Nanobody substitutions against a PilZ domain-containing protein

A tryptophan on a β-strand marks the site considered here on the target, a PilZ domain-containing protein from Vibrionaceae. The binder is a 120-residue nanobody. All structures and binding effects below come from computation, and none is a laboratory measurement.

Target sequence: MEQKKSQQQAQDTDQEEEEQKRSFFRLRYLEQDMPFIVCGNSTFKVCEVSEHGIRISVKDKVEPEEPVAGTIQFESGVWEIQGRTIRREEDELIIQLFQPIELKLINGEQLRLRRKYSRD

Starting nanobody: QWQLVESGGGLVQAGGSLRLSCTASGFTSIPKDMGWYRQTAGNEREWVALIKLGGSANYADSVKGRFTISRDNAKNTVYLQMNSLKPEDTAVYYCTASIPTGPRLSTLYWGQGTPVTVSS

Modelled complex:
């Protein structure tokens, strides 16, 4: 659940910017829900998305070339990314994006997951 | 308004072959990427294959070596040749097309689906 606003307590706070940061900071996927990214002739599952970064699974795969360039296939749209690998944690590659993912795509993914898991 | 119309689905015995077709209409531009997803009862849609405008193709691991995607850009049509079919390939197959709608964004359009049943 996203953090509620407390803008009344922060006199010089940019309320709209704070709300956006809190509401759409990171989305971690269960394996069955992961979208994919196509980088050249290679495809990877996307483990986590945020405005400025993604995590991809490189288990049993060759890591993508630098700079990382590809397209993420979200249910509501396809996003072109370019980024650089900043580190590897086990089988996950953390990539910093040169341009942020549009928030509507991340929001659409949150809504997709909510629909899937709240129906039951 | 893109419209995607699939055809070629049906009933086939294991080991057999089918060729799916999908034509995109609504013509303000040629789709950037075209592809196929499939969905079995009670599960999420699963990506199957993608073909870029230049002809480069990517496949899910479960279908590599058995399925071939191709496209005819003059007809805005994508094909999926499915060989060595297995009962687990039974699904509704959906065509997709991506259309650029921003500098790094494409909208993903979906067909209505064509059912494929592979009997043992």
């Amino acid at each position: 659940m996203e953090q509620k606003k407390s803008q009344q307590q922060a006199q010089d706070t940019d309320q709209e910017e704070e709300e956006q940061k809190r509401s759409f900071f990171r989305l971690r996927y269960l394996e069955q829900d992961m979208p994919f990214i196509v980088c050249g002739n290679s495809t990877f599952k996307v483990c986590e998305v945020s405005e400025h970064g993604i995590r991809i699974s490189v288990k049993d795969k060759v890591e993508p070339e630098e700079p990382v360039a590809g397209t993420i296939q979200f249910e509501s749209g396809v996003w072109e990314i370019q980024g650089r690998t900043i580190r590897r944690e086990e089988d996950e590659l953390i990539i910093q994006l040169f341009q942020p993912i549009e928030l509507k795509l991340i929001n659409g993914e949150q809504l997709r997951l909510r629909r899937k898991y709240s129906r039951d | 308004q893109w419209q995607l119309v699939e055809s070629g689905g049906g009933l086939v015995q294991a080991g057999g072959s089918l060729r799916l077709s999908c034509t995109a209409s609504g013509f303000t531009s040629i789709p950037k990427d075209m592809g196929w997803y499939r969905q079995t009862a009670g599960n999420e849609r699963e990506w199957v294959a993608l073909i870029k405008l230049g002809g480069s193709a990517n496949y899910a691991d479960s279908v590599k070596g058995r399925f071939t995607i191709s496209r005819d850009n003059a007809k805005n049509t994508v094909y999926l040749q499915m060989n060595s079919l297995k009962p687990e390939d039974t699904a509704v197959y959906y065509c997709t097309a991506s259309i650029p709608t921003g500098p790094r964004l494409s909208t993903l359009y979906w067909g209505q689906g064509t059912p494929v049943t592979v009997s043992s």

Numbering runs sequentially along each chain and follows no antibody scheme. At the start, the binder's CDR3 lies along target Val78, Trp79 and Glu80, while CDR2 meets target Val38 and Asn41. Each round modifies the template, meaning the best design so far, and is judged against it.

Under p.Lys32Arg, in round 1, the binder's predicted affinity hardly moves. Lysine and arginine at this CDR1 position both form a salt bridge with target Glu80, so either positive side chain appears to serve. Framework Glu44 loses its bridge to target Arg112, and the template keeps Lys32.

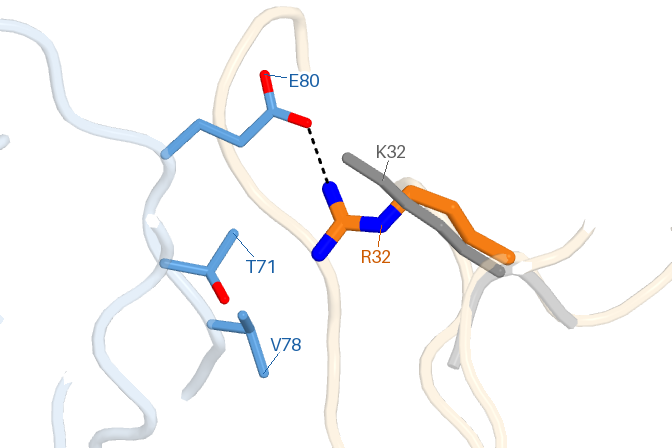
The p.Lys32Arg substitution beside target Thr71, Val78 and Glu80, with the old side chain gray, the new one orange and target residues blue. Dashes in these pictures mark polar contacts in a single prediction; the text counts only contacts that most of the models share.

The p.Asn58Tyr variant of round 2 is predicted to bind the target far better. In CDR2, asparagine hydrogen-bonds to the backbone of target Asn41. Tyrosine instead bonds to the backbone of target Gly40 and rests against Val38, Gly40, Asn41 and Thr43. Its broad ring and polar tip plausibly suit this patch of small side chains and accessible backbone, even though binder Leu50, Ser56 and Leu108 each lose a contact. Tyr58 enters the template.

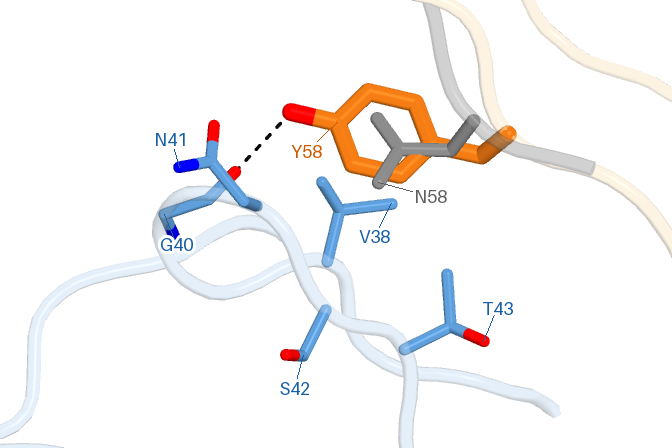
The p.Asn58Tyr substitution with target Val38, Gly40, Asn41, Ser42 and Thr43.

Round 3 sets p.Ser106Val against the template, and the computed result is far worse. Ser106 in CDR3 makes a backbone-to-backbone hydrogen bond with target Val78, whereas the valine variant cannot be placed reliably. A branched side chain may crowd the closely paired backbones.

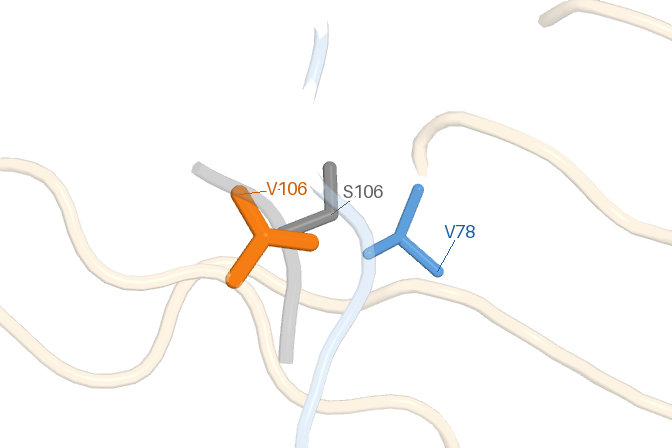
The p.Ser106Val substitution next to target Val78.

In round 4, p.Tyr58Gly with p.Ser106Tyr seems to hurt predicted binding badly. No dependable complex emerges. Glycine removes the ring covering the target's Gly40 loop, and tyrosine adds bulk beside target Val78, so either could be responsible.

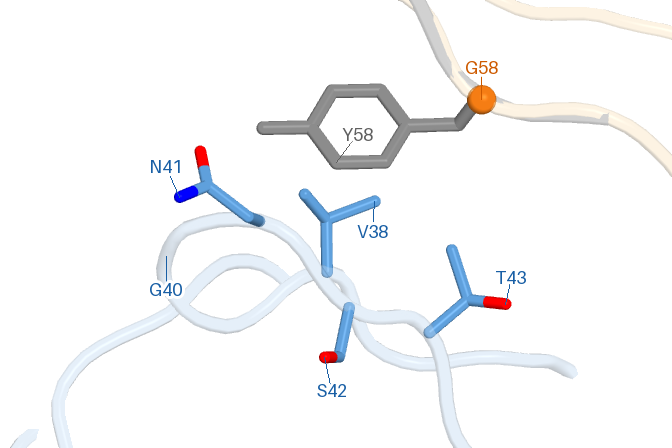
The p.Tyr58Gly substitution, laid onto the earlier design's pose, with target Val38 and Gly40 through Thr43.

If the binder is given p.Arg104Leu, as in round 5, it is expected to bind about the same. Both CDR3 residues lie against target Trp79, Glu80 and Gln99 and keep a backbone hydrogen bond with Glu80, suggesting that positive charge is dispensable here. Binder Tyr37 and Leu108 pick up contacts, but the template stays as it is.

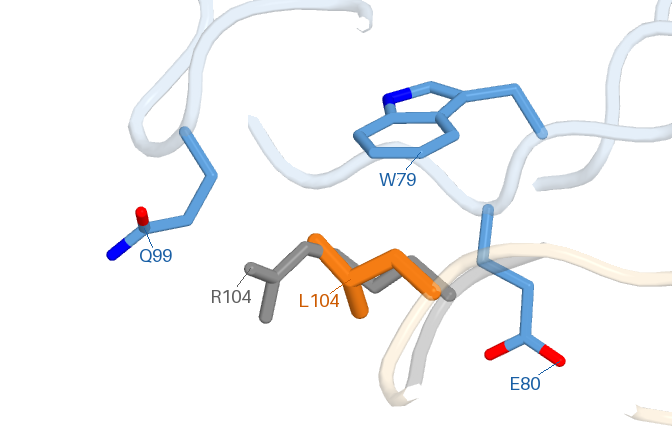
The p.Arg104Leu substitution with target Trp79, Glu80 and Gln99.

Under p.Tyr58Trp and p.Arg104Gly, in round 6, predicted affinity drops steeply. The variant has no trustworthy binding geometry. Tryptophan is larger than tyrosine and lacks its hydroxyl, while glycine gives up the side chain lying on target Trp79 and may loosen CDR3. Their effects cannot be separated.

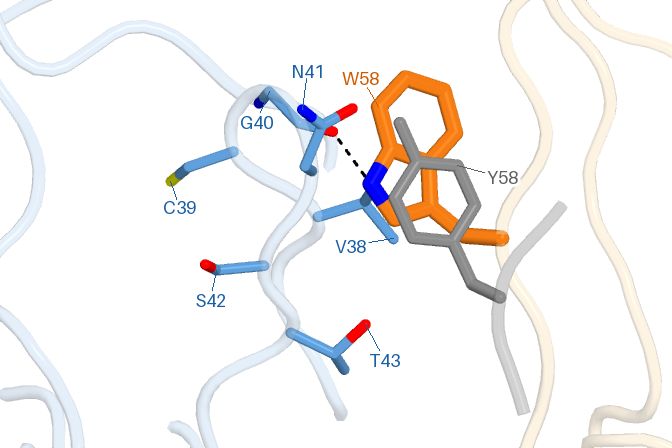
The p.Tyr58Trp substitution with target residues Val38 through Thr43.

Round 7's variant, p.Lys32Gln with p.Leu108Phe, is predicted to bind far worse. Its position on the target is unresolved. Glutamine cannot keep the salt bridge to target Glu80, and phenylalanine may fit poorly where CDR3's Leu108 only grazes target residues Phe74 through Val78.

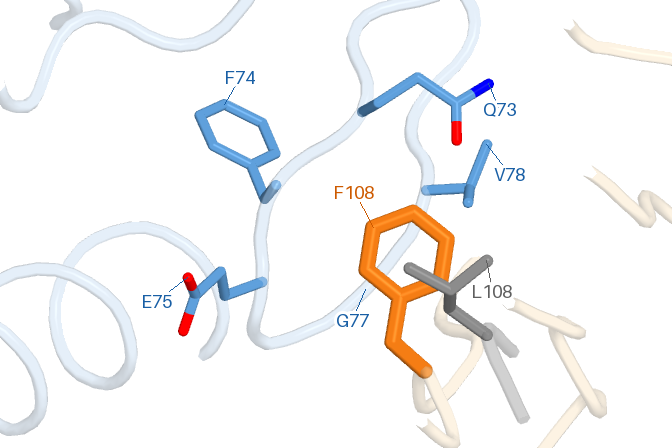
The p.Leu108Phe substitution with target Gln73, Phe74, Glu75, Gly77 and Val78.

Round 8 compares p.Thr101Ile plus p.Leu105Pro with the template, and the prediction is far worse. In the template's CDR3, Thr101 has no lasting target contact, while Leu105 nestles against target Trp79 and the target's own Leu105. The variant yields no reliable complex. Proline could both shrink that hydrophobic contact and distort the backbone, though it is not tested alone.

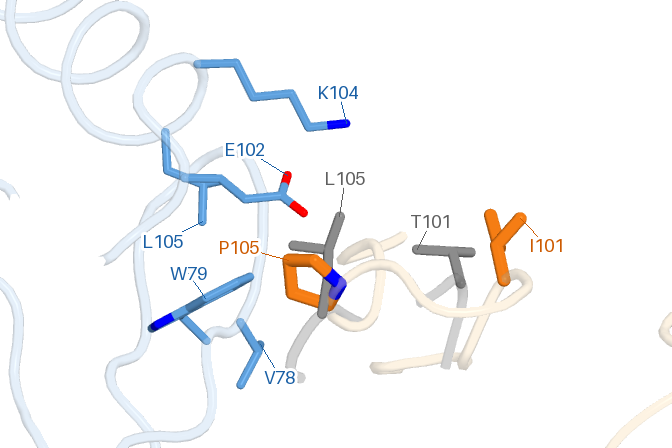
The p.Leu105Pro and p.Thr101Ile substitutions, laid onto the earlier design's pose, with target Val78, Trp79, Glu102, Lys104 and Leu105.

In round 9, p.Leu108Gly appears to do great harm to modelled binding. The leucine only brushes the target, yet without it no convincing arrangement is found. The contacts do not explain this, although glycine may make CDR3 too flexible.

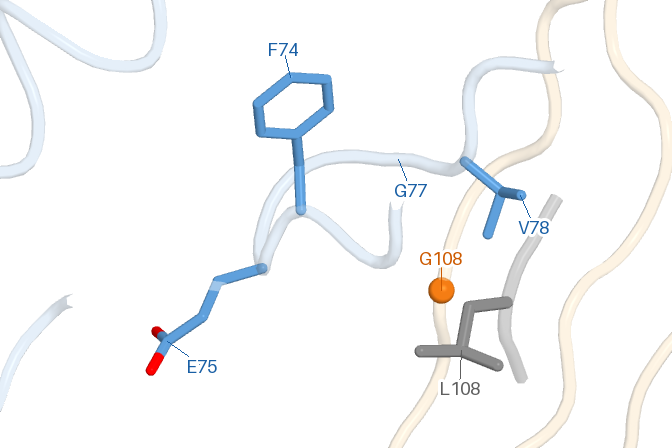
The p.Leu108Gly substitution with target Phe74, Glu75, Gly77 and Val78.

Given p.Arg104Tyr and p.Thr107Asp in round 10, the binder is expected to bind better. Tyr104 preserves arginine's contacts with target Trp79, Glu80 and Gln99. Nearby in CDR3, Asp107 forms a salt bridge with target Lys104, where threonine has no steady partner. Elsewhere, binder Tyr37 gains a hydrogen bond to target Gln73, and binder Asp33 comes near the like-charged target Glu80. The ring, the new bridge or both may supply the gain, and both substitutions join the template.

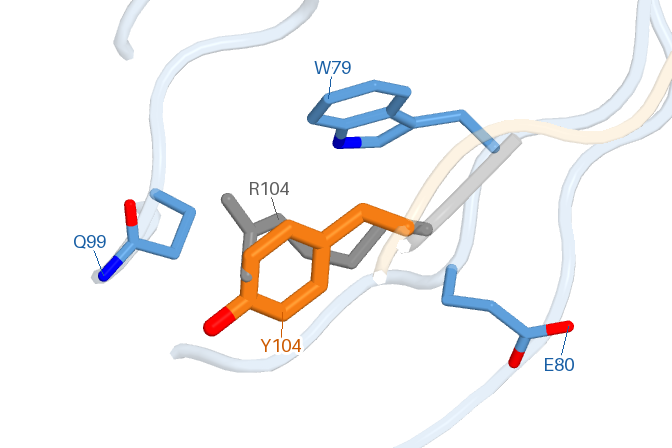
The p.Arg104Tyr substitution with target Trp79, Glu80 and Gln99.

Under p.Tyr104Ala and p.Leu105Val, in round 11, computed affinity falls sharply. Alanine keeps the backbone bond to target Glu80 but loses target Trp79 and Gln99. Valine still touches target Trp79 but trades target Lys104 and Leu105 for Glu102. Backbone pairing apparently cannot make up for two shorter side chains around the tryptophan.

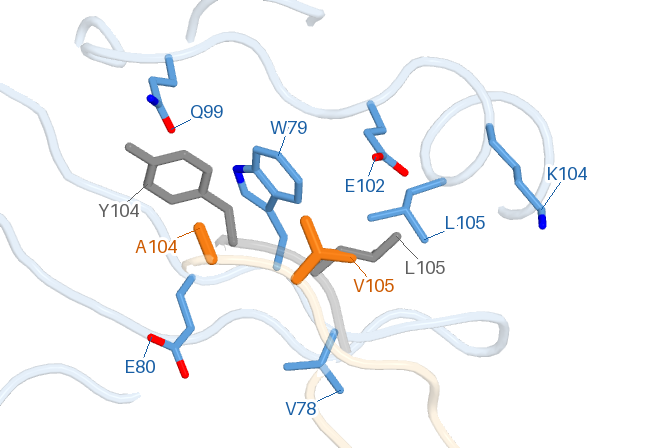
The p.Leu105Val and p.Tyr104Ala substitutions with target Val78, Trp79, Glu80, Gln99, Glu102, Lys104 and Leu105.

The round 12 variant, p.Tyr58Arg with p.Leu105Phe, is modelled as binding far worse. It settles into no credible pose. Arginine may cover the target's Gly40 loop less well than tyrosine, and phenylalanine may be too bulky beside target Trp79, but neither is isolated.

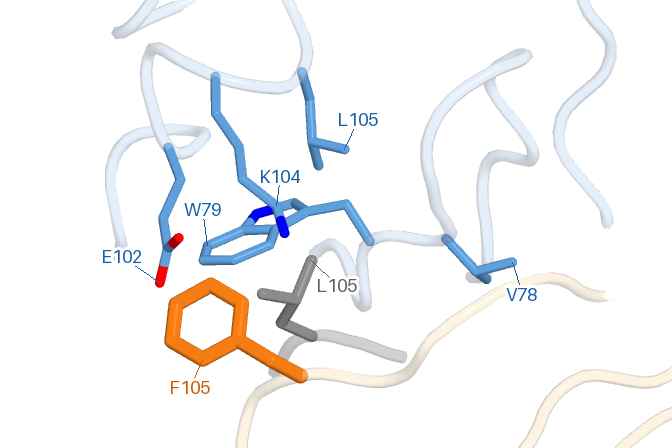
The p.Leu105Phe substitution, laid onto the earlier design's pose, with target Val78, Trp79, Glu102, Lys104 and Leu105.

Round 13 sets p.Ser98Ala plus p.Pro100Lys against the template, and the computed result is better. Both lie in CDR3. Residue 98 only skims target Val78 in either form, while Lys100 replaces a proline lacking stable contact and forms a salt bridge with target Glu80. Binder Asp33 is no longer close to that glutamate, and binder Leu108 and Trp110 gain hydrogen bonds to the backbones of target Ser76 and Glu75, respectively. Better charge matching is a plausible reason, but the credit belongs to the pair, and both are carried forward.

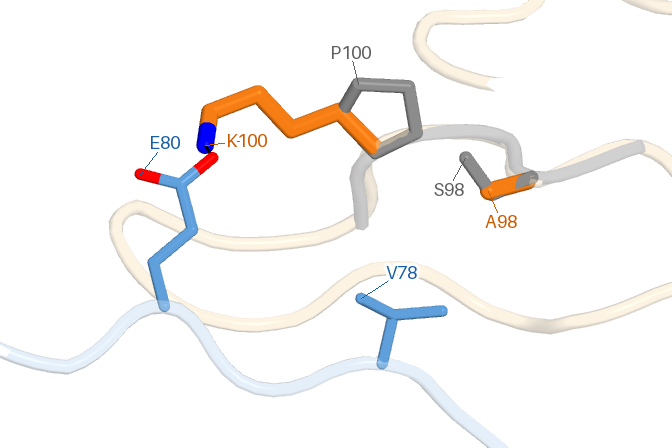
The p.Ser98Ala and p.Pro100Lys substitutions with target Val78 and Glu80.

In round 14, p.Leu50Trp with p.Tyr58Leu seems to weaken predicted binding greatly. The template's two CDR2 residues cover target Phe36, Val38, Gly40 and Asn41. The variant docks differently, with Trp50 on target Arg84 and Phe98 and Leu58 on target Glu66, suggesting that the reshaped surface no longer matches the original patch.

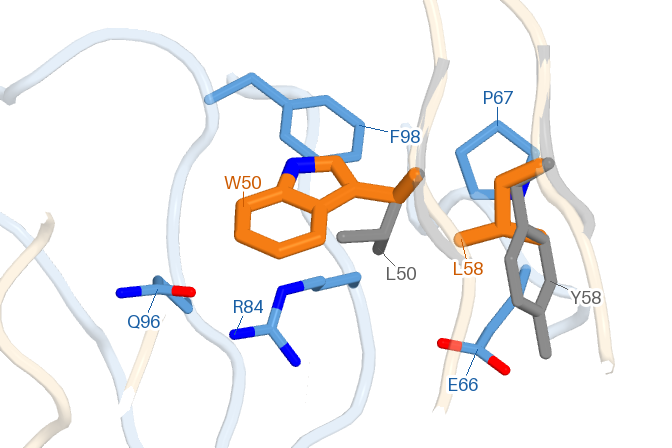
The p.Tyr58Leu and p.Leu50Trp substitutions, with the old binder laid onto the new pose, beside target Glu66, Pro67, Arg84, Gln96 and Phe98.

If the binder receives p.Tyr58Ser, as in round 15, it is expected to bind far worse. Serine still reaches target Val38 but loses target Gly40 and Asn41, including the hydrogen bond, and binder Leu108 lets go of target Gln73 and Ser76. This lone substitution suggests that a hydroxyl is insufficient without the ring's reach and surface.

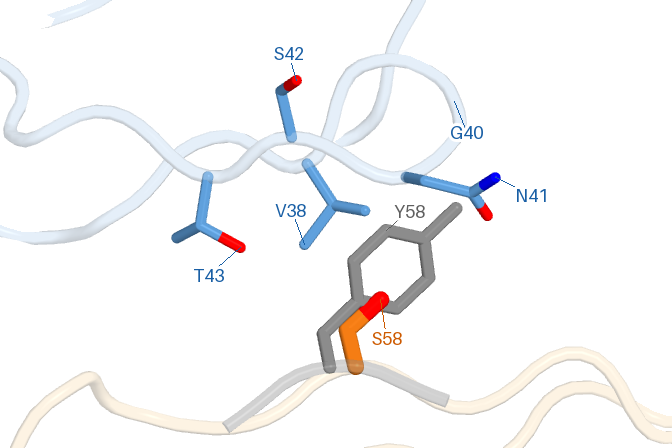
The p.Tyr58Ser substitution with target Val38, Gly40, Asn41, Ser42 and Thr43.

Under p.Asp33Glu and p.Tyr104Arg, in round 16, predicted affinity moves far downward. In CDR1, Glu33 hydrogen-bonds to target Gln73, which aspartate scarcely reaches, but binder Tyr37 and Leu108 lose their contacts with that residue. Arg104 lacks the tyrosine's packing and backbone bond, and binder Lys100 loses its bridge to target Glu80. Since arginine packs well in earlier templates, its effect probably depends on its surroundings.

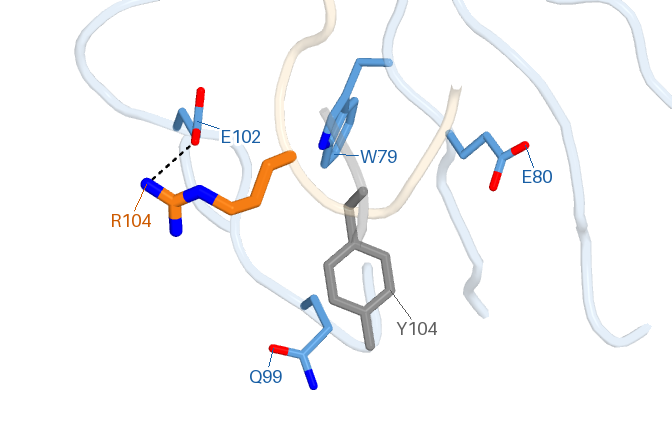
The p.Tyr104Arg substitution with target Trp79, Glu80, Gln99 and Glu102.

The best design overall comes from round 13 and carries p.Asn58Tyr, p.Ser98Ala, p.Pro100Lys, p.Arg104Tyr and p.Thr107Asp. It is predicted to bind far better than the start, and its interface is modelled with confidence.

Final nanobody: QWQLVESGGGLVQAGGSLRLSCTASGFTSIPKDMGWYRQTAGNEREWVALIKLGGSAYYADSVKGRFTISRDNAKNTVYLQMNSLKPEDTAVYYCTAAIKTGPYLSDLYWGQGTPVTVSS

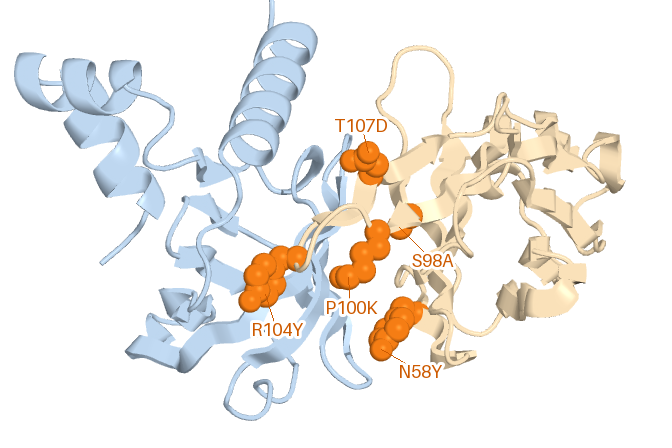
The whole final complex, with the target pale blue, the binder pale orange and side chains that differ from the start as orange spheres.

The predictions favor a binder that holds two patches. At the target's Gly40 loop, they favor tyrosine at binder position 58, the best-supported preference, with binder Trp47 and Leu50 covering target Phe36 nearby. Along the target's Trp79 strand, they favor a CDR3 that pairs backbones through positions 104, 106 and 108, with a substantial side chain such as tyrosine at 104, leucines at 105 and 108, and a small serine at 106.

Around these patches, they favor positive side chains at binder positions 32 and 100 facing target Glu80, and a negative one at 107 facing target Lys104, though no round isolates the value of these charges. They disfavor shrinking binder Tyr58, valine at 106 and glycine at 108. On the weaker evidence of paired substitutions, they also argue against very small residues at 104, replacing the binder's Leu105 and adding bulk at 50 or 106.